Q: What is the target?

A: It is glutaredoxin from Enterobacteriaceae, a glutathione-dependent redox protein, and the binder is a nanobody. All structures and outcomes here are computed, not measured.

Q: The target sequence is: MKLYIYDHCPYCLKARMIFGLKNIPVELHVLLNDDAETPTRMVGQKQVPILQKDDSRYMPESMDIVHYVDKLDGKPLLTGKRSPCH

The starting nanobody, our first reference, is: DVQLVESGGGLVQPGGSLRLSCAASGFTHGINSMGWFRQAPGKEREFIGAIELNIGEIYYAVSEKGRFTISRDNSKNTLYLQMNSLRPEDTAVYYCAATSVYRSSGVDENWFKYWGQGTLVTVSS

Modelled complex:
């Protein structure tokens, strides 16, 4: 999997941490901070982090990336922040 | 370099509480993440919880079931683990870990690069 980021991006660091917690290596692709063209081509807006999954599809949104990576092995590691009642 | 030192371990009876401390020293302004792990004899190291320091978000492992609380003192570069309702199965060496990302490149692996020596917690009647 590949992660497209800007350097010094706190939300990018959040996404990188979940890969580490799951012991999943991730290839970093660091974009220039003023590169809006590349993210817009990938996900339709200037937004990082962007995960490129092993099927080559792109996933934006740091929280979506965290949830996706956490569930990859069928053994979610992290507690949800959802309401306890349903 | 970053150095991490855990303290506060010891012997405690079942149902008791302990607060562990992890003091960070050295090049601490670059620390991005800190976390707590534990390793019981004959078992793999287990994640307890972590904090991402730039956003301030705290993540807990599902397995700890709400008995443990992570907090920090930014003025002292200290991470805390409050452990309540301790059980004999909580007996382990508890490790503090951290990462410092100054420049991003290549492949991320082994995210937590700095580790303390550990502090032993024994829960026994």
């Amino acid at each position: 999997m590949k992660l497209y980021i800007y350097d010094h991006c706190p939300y990018c660091l959040k996404a990188r941490m979940i890969f580490g917690l799951k012991n999943i290596p991730v290839e970093l692709h660091v974009l220039l901070n003023d590169d809006a063209e590349t993210p817009t081509r990938m996900v339709g807006q200037k937004q990082v982090p962007i995960l490129q999954k092993d099927d080559s599809r792109y996933m934006p949104e740091s929280m979506d990336i965290v949830h996706y990576v956490d569930k990859l092995d069928g053994k979610p590691l992290l507690t949800g922040k959802r309401s306890p009642c349903h | 370099d970053v150095q991490l030192v855990e303290s506060g371990g010891g012997l405690v009876q079942p149902g008791g509480s302990l607060r562990l401390s992890c003091a960070a020293s050295g090049f601490t302004h670059g620390i991005n993440s800190m976390g707590w792990f534990r390793q019981a004899p004959g078992k793999e190291r287990e994640f307890i919880g972590a904090i991402e320091l730039n956003i301030g978000e705290i993540y807990y492992a599902v397995s700890e079931k709400g008995r443990f609380t992570i907090s920090r003192d930014n003025s002292k570069n200290t991470l805390y683990l409050q452990m309540n309702s301790l059980r004999p199965e909580d007996t382990a060496v508890y490790y503090c870990a951290a990462t410092s990302v100054y420049r991003s490149s290549g492949v991320d692996e082994n995210w937590f690069k700095y580790w303390g020596q550990g502090t032993l917690v024994t829960v026994s009647s």

Where do they meet?

A: The site spans the target's helical residues P10 to L21 and stretches around V26 and T79. The nanobody covers it mainly with CDR2, CDR3 and framework residues. Numbering is sequential along each chain, and each trial is compared with the reference, the best design so far.

Q: The first trial changes the binder's N to Q at position 54 and D to L at position 108. What happens?

A: N54 in CDR2 touches target P10. D108 in CDR3 forms a salt bridge with target R16, bonds backbone to backbone with V26 and touches L28. The pair is predicted to be harmful. No reliable pose emerges, but leucine probably leaves R16 without a polar partner.

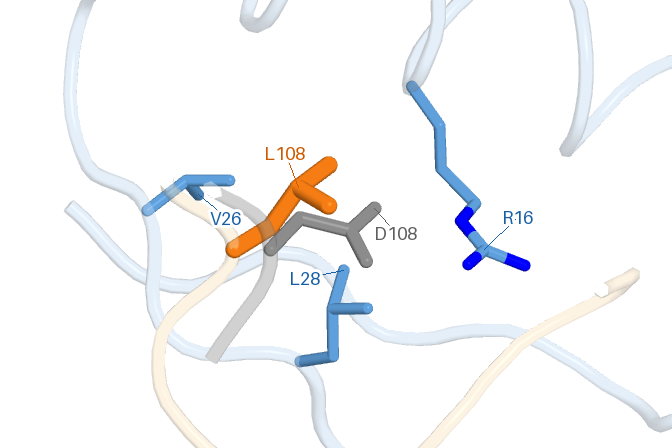
D to L at position 108, old side chain gray and new orange, with target R16, V26 and L28 in blue. In every panel, a dashed line is a polar contact in that particular model; the text counts only contacts that most of the models share.

Q: What about Y to A at position 59 and S to R at position 104?

A: Y59 in CDR2 lies against target K14, M17 and L78; S104 in CDR3 hydrogen-bonds to target D7 and R16. This is predicted to be strongly deleterious. The new contacts are uncertain, but alanine probably loses packing, while arginine may not fit.

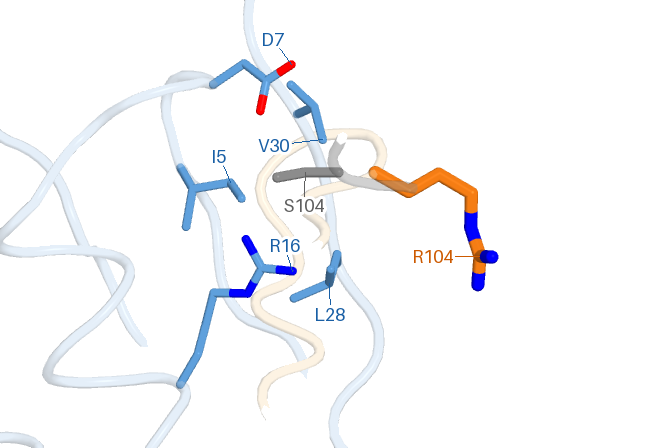
S to R at position 104, overlaid on the reference pose near target D7 and R16.

Q: And N to W at position 32 with W to E at position 111?

A: N32 in CDR1 touches target L13, and W111 in CDR3 covers target R16, M17 and G20. The combination is predicted to be very harmful. It has no dependable pose, plausibly because glutamate cannot replace a broad aromatic surface.

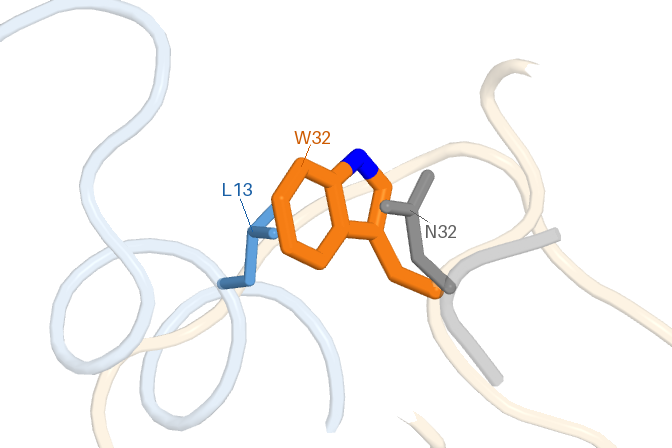
N to W at position 32, overlaid near target L13.

Q: How do S to Q at position 105 and D to E at position 108 fare?

A: S105 in CDR3 grazes target L28, and D108 pairs with target R16. These replacements are predicted to be deleterious. The charge survives, and the uncertain pose leaves the result unexplained.

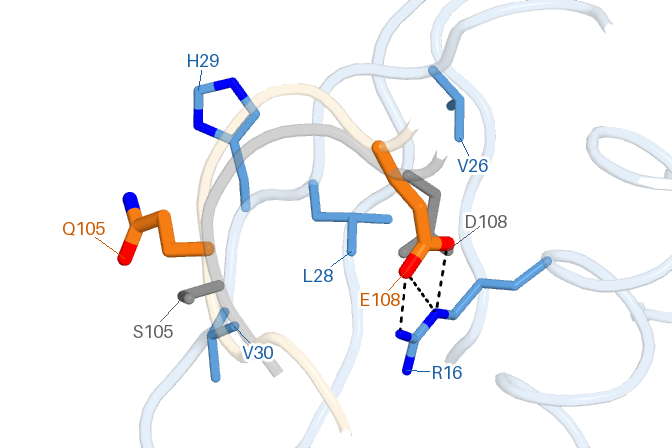
S to Q at position 105 and D to E at position 108, with target R16 and L28.

Q: Take S to D at position 104 and W to P at position 111.

A: S104 bonds to target D7, and W111 covers the target helix. This trial is predicted to be highly harmful, with no clear pose. Aspartate may repel D7, and proline may distort the loop.

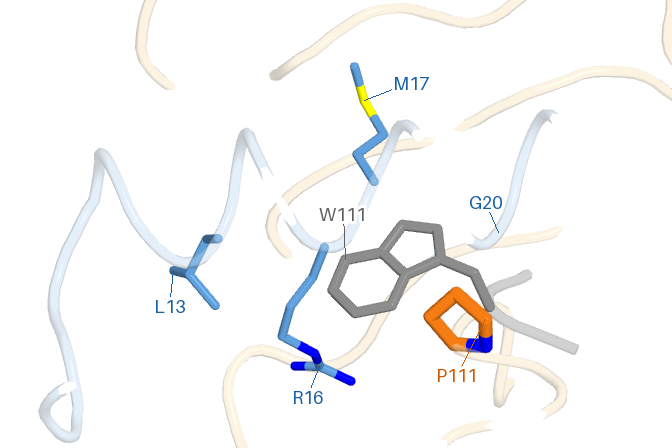
W to P at position 111, with target R16, M17 and G20.

Q: What of E to Y at position 57 with D to L at position 108?

A: E57 in CDR2 and D108 form salt bridges with target K14 and R16, respectively. Replacing them is predicted to be harmful. The pose becomes doubtful, perhaps because both basic residues lose their partners.

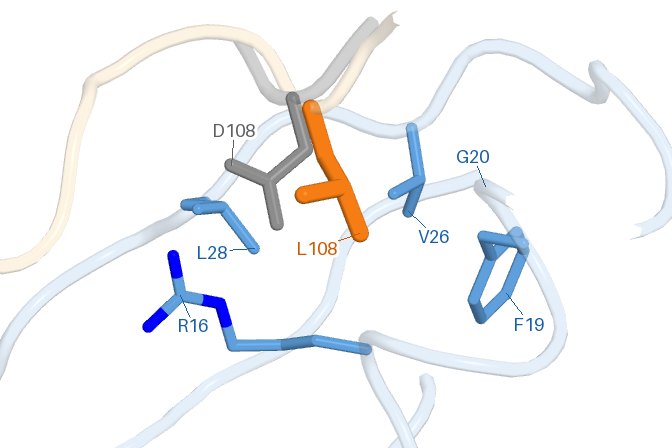
D to L at position 108, with target R16 and V26.

Q: And V to T at position 107 with W to Y at position 111?

A: V107 in CDR3 rests against target P25 and E27, and W111 against the helix. The change is predicted to be strongly deleterious. Contacts are unresolved, but both new residues are more polar, which may weaken packing.

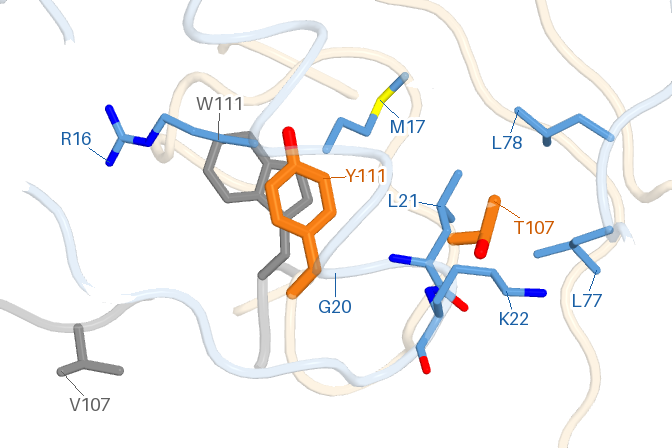
V to T at position 107 and W to Y at position 111, overlaid near target R16 and M17.

Q: What follows from G to V at position 106 and W to L at position 111?

A: G106 in CDR3 shares a backbone hydrogen bond with target L28, and W111 covers target M17 and G20. This is predicted to be very harmful and gives no firm pose. Valine may strain the loop, and leucine may cover too little.

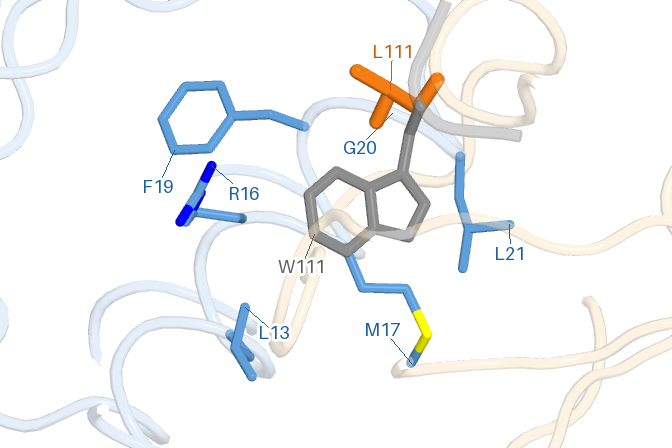
W to L at position 111, overlaid near target M17 and G20.

Q: Consider N to S at position 32 and I to W at position 55.

A: N32 meets target L13, while I55 in CDR2 contacts target P10, Y11 and K14. Together the replacements are predicted to be highly deleterious. Placement is uncertain; tryptophan may be too bulky here.

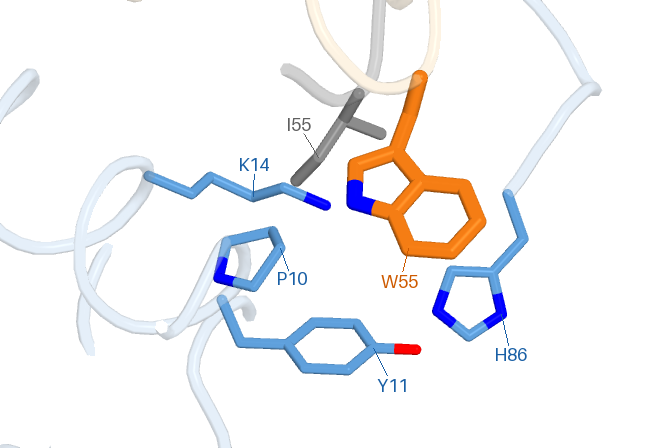
I to W at position 55, with target P10, Y11 and K14.

Q: What about Y to E at position 59 and D to L at position 108?

A: Y59 contacts target K14, M17 and L78, and D108 pairs with target R16. The variant is predicted to be severely harmful. It lacks a convincing pose, possibly because it puts charge against nonpolar residues while leaving R16 unpartnered.

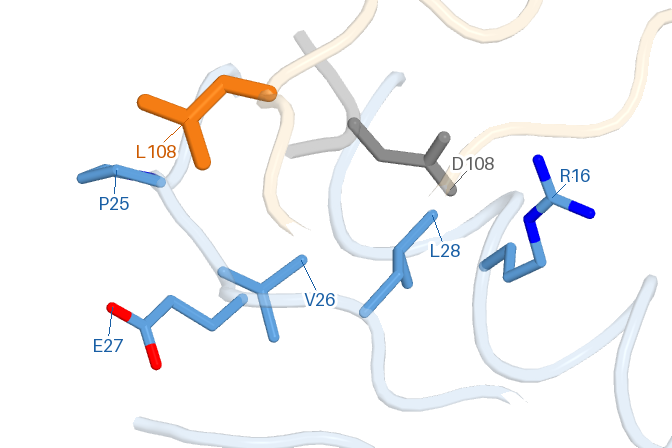
D to L at position 108, with target R16 and L28.

Q: And A to F at position 50 with G to Y at position 106?

A: A50 in CDR2 only just reaches target M17; G106 bonds to target L28. This is predicted to be strongly deleterious. The geometry is unclear, but either ring could be too large for its space.

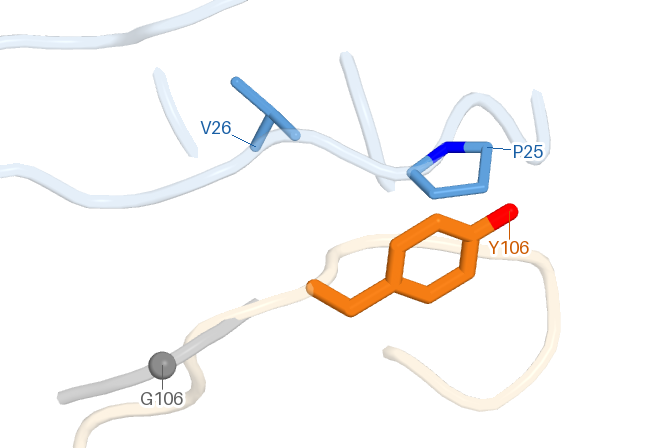
G to Y at position 106, overlaid near target P25 and V26.

Q: How about A to L at position 50 and E to M at position 52?

A: A50 grazes target M17, and its CDR2 neighbor E52 skims target P10, L13 and M17. The pair is predicted to be beneficial and enters the reference. L50 now packs against target M17 and L21, and M52 against L13 and M17. Nearby, binder I58 gains a backbone bond with target R82, while I55 loses target P10. Flexible nonpolar side chains probably fill this hydrophobic patch better, though neither earns the credit alone.

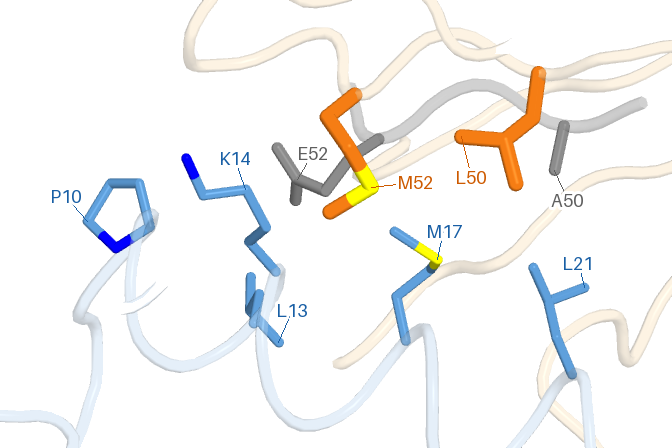
A to L at position 50 and E to M at position 52, with target L13, M17 and L21.

Q: What do I to W at position 58 and W to E at position 111 do?

A: I58 in CDR2 bonds to target R82 and touches P84; W111 now covers target L13 too. The replacements are predicted to be very harmful, leaving the pose in doubt. Lost aromatic packing at position 111 is again a plausible cause.

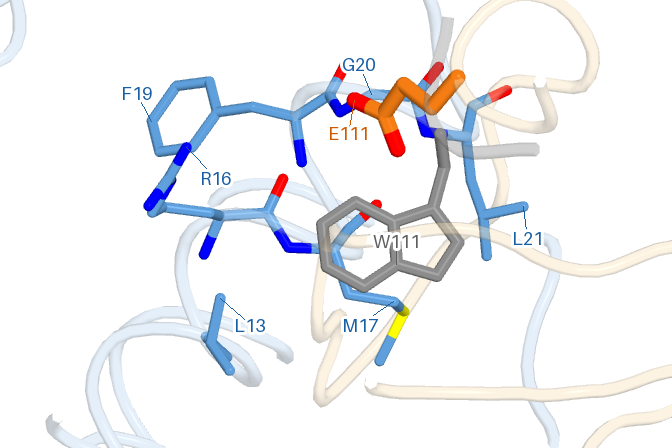
W to E at position 111, overlaid near target L13, R16 and M17.

Q: And I to D at position 58 with G to F at position 106?

A: I58 meets target R82 and P84, while G106 now only brushes target L28. This is predicted to be highly deleterious, without a trustworthy pose. Aspartate may pack poorly against proline, and the loop may need glycine's flexibility.

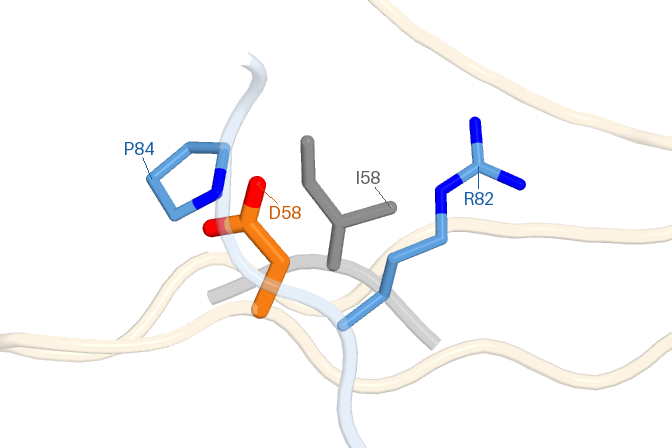
I to D at position 58, with target R82 and P84.

Q: Take D to E at position 108 and W to Y at position 111.

A: D108 pairs with target R16, and W111 spans target L13, R16, M17 and G20. The trial is predicted to be harmful. E108 keeps the salt bridge and touches target V26 and L28, but Y111 reaches only M17 and G20. That smaller footprint, with some lost CDR2 contacts, may be responsible.

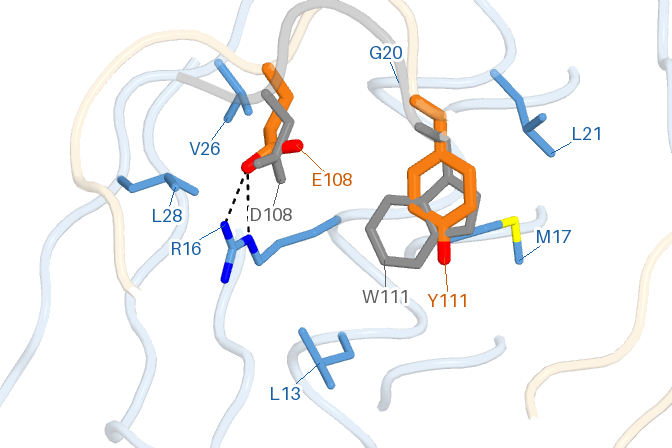
D to E at position 108 and W to Y at position 111, with target R16, M17 and L28.

Q: What of I to L at position 55 and D to Q at position 108?

A: I55 touches target Y11 and K14, and D108 pairs with target R16. These replacements are predicted to be helpful, and both join the reference. L55 contacts target P10 and Y11. Q108 hydrogen-bonds to target R16, lies against R16 and L28, and bonds backbone to backbone with V26. A neutral polar partner apparently suffices for this arginine, although the two effects cannot be separated.

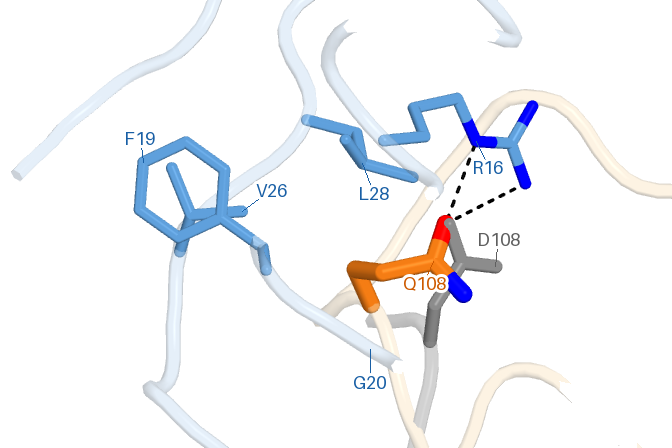
D to Q at position 108, with target R16, V26 and L28.

Q: How about I to K at position 58 with W to Y at position 111?

A: I58 now merely skims target K81 and R82, while W111 spans target L13, R16, M17 and G20. The combination is predicted to be very harmful, and its contacts are uncertain. Lysine may repel the target's basic residues, and tyrosine probably covers less of the helix.

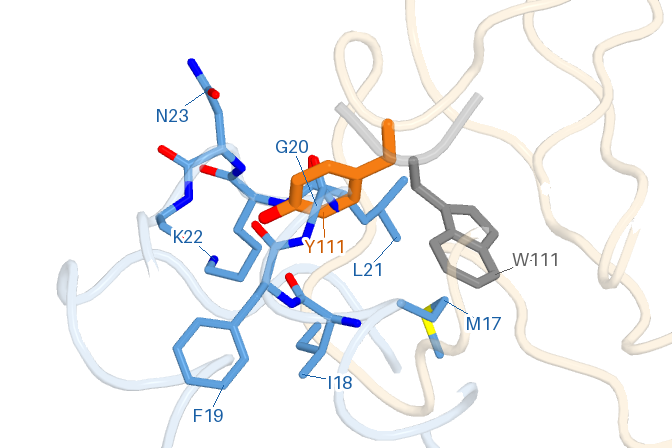
W to Y at position 111, overlaid near target M17, G20 and L21.

Q: And Y to F at position 59 with S to T at position 104?

A: Y59 now contacts target M17, M63, L78 and G80, and S104 bonds to target D7. The pair is predicted to be strongly deleterious. Without a reliable pose, contacts cannot explain so large an effect from such conservative changes.

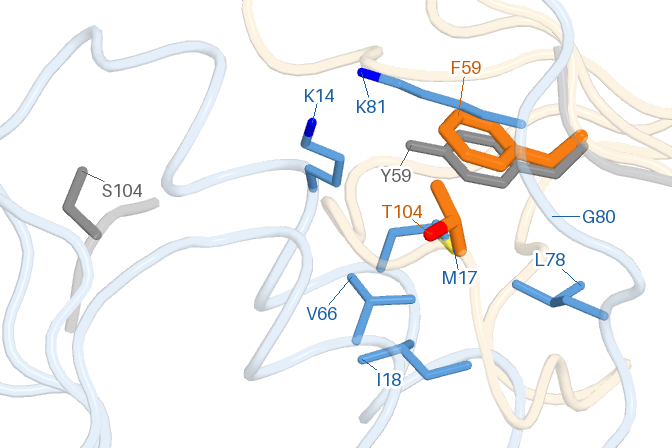
Y to F at position 59 and S to T at position 104, overlaid near target M17, L78 and G80.

Q: Which design is best overall?

A: The reference carrying L50, M52, L55 and Q108 is predicted to be far better than the start, with moderate confidence in its interface. Its sequence is: DVQLVESGGGLVQPGGSLRLSCAASGFTHGINSMGWFRQAPGKEREFIGLIMLNLGEIYYAVSEKGRFTISRDNSKNTLYLQMNSLRPEDTAVYYCAATSVYRSSGVQENWFKYWGQGTLVTVSS

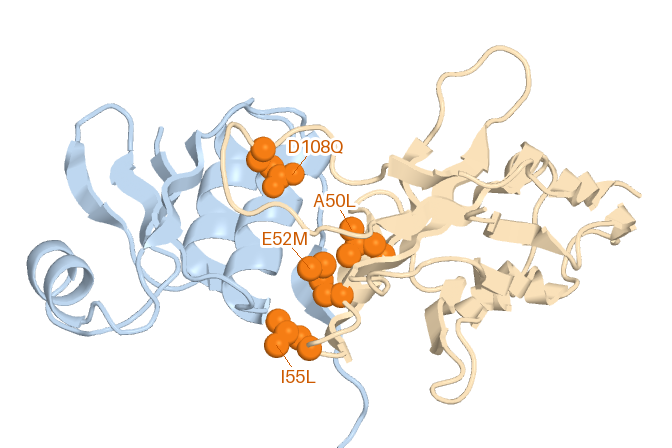
The whole final complex, target pale blue and binder pale orange, with side chains that differ from the start as orange spheres.

Q: What does this target want from a binder?

A: The predictions favor nonpolar cover for target L13 and M17, supplied by binder W111, L50 and M52, with F47 and F112 against target L21 and Y59 against target M17 and L78. They also favor an aliphatic residue at position 55 beside target P10 and Y11. The target's charges take polar partners: binder S104 for D7, E57 for K14 and Q108 for R16. Binder Y60, V62, G106 and Q108 add backbone hydrogen bonds.

The predictions argue against replacing binder W111, Y59, S104 or G106, and against leucine at position 108, large rings at 50 or 55, or charge at 58. Because every replacement comes paired with another, each position's preference remains an inference.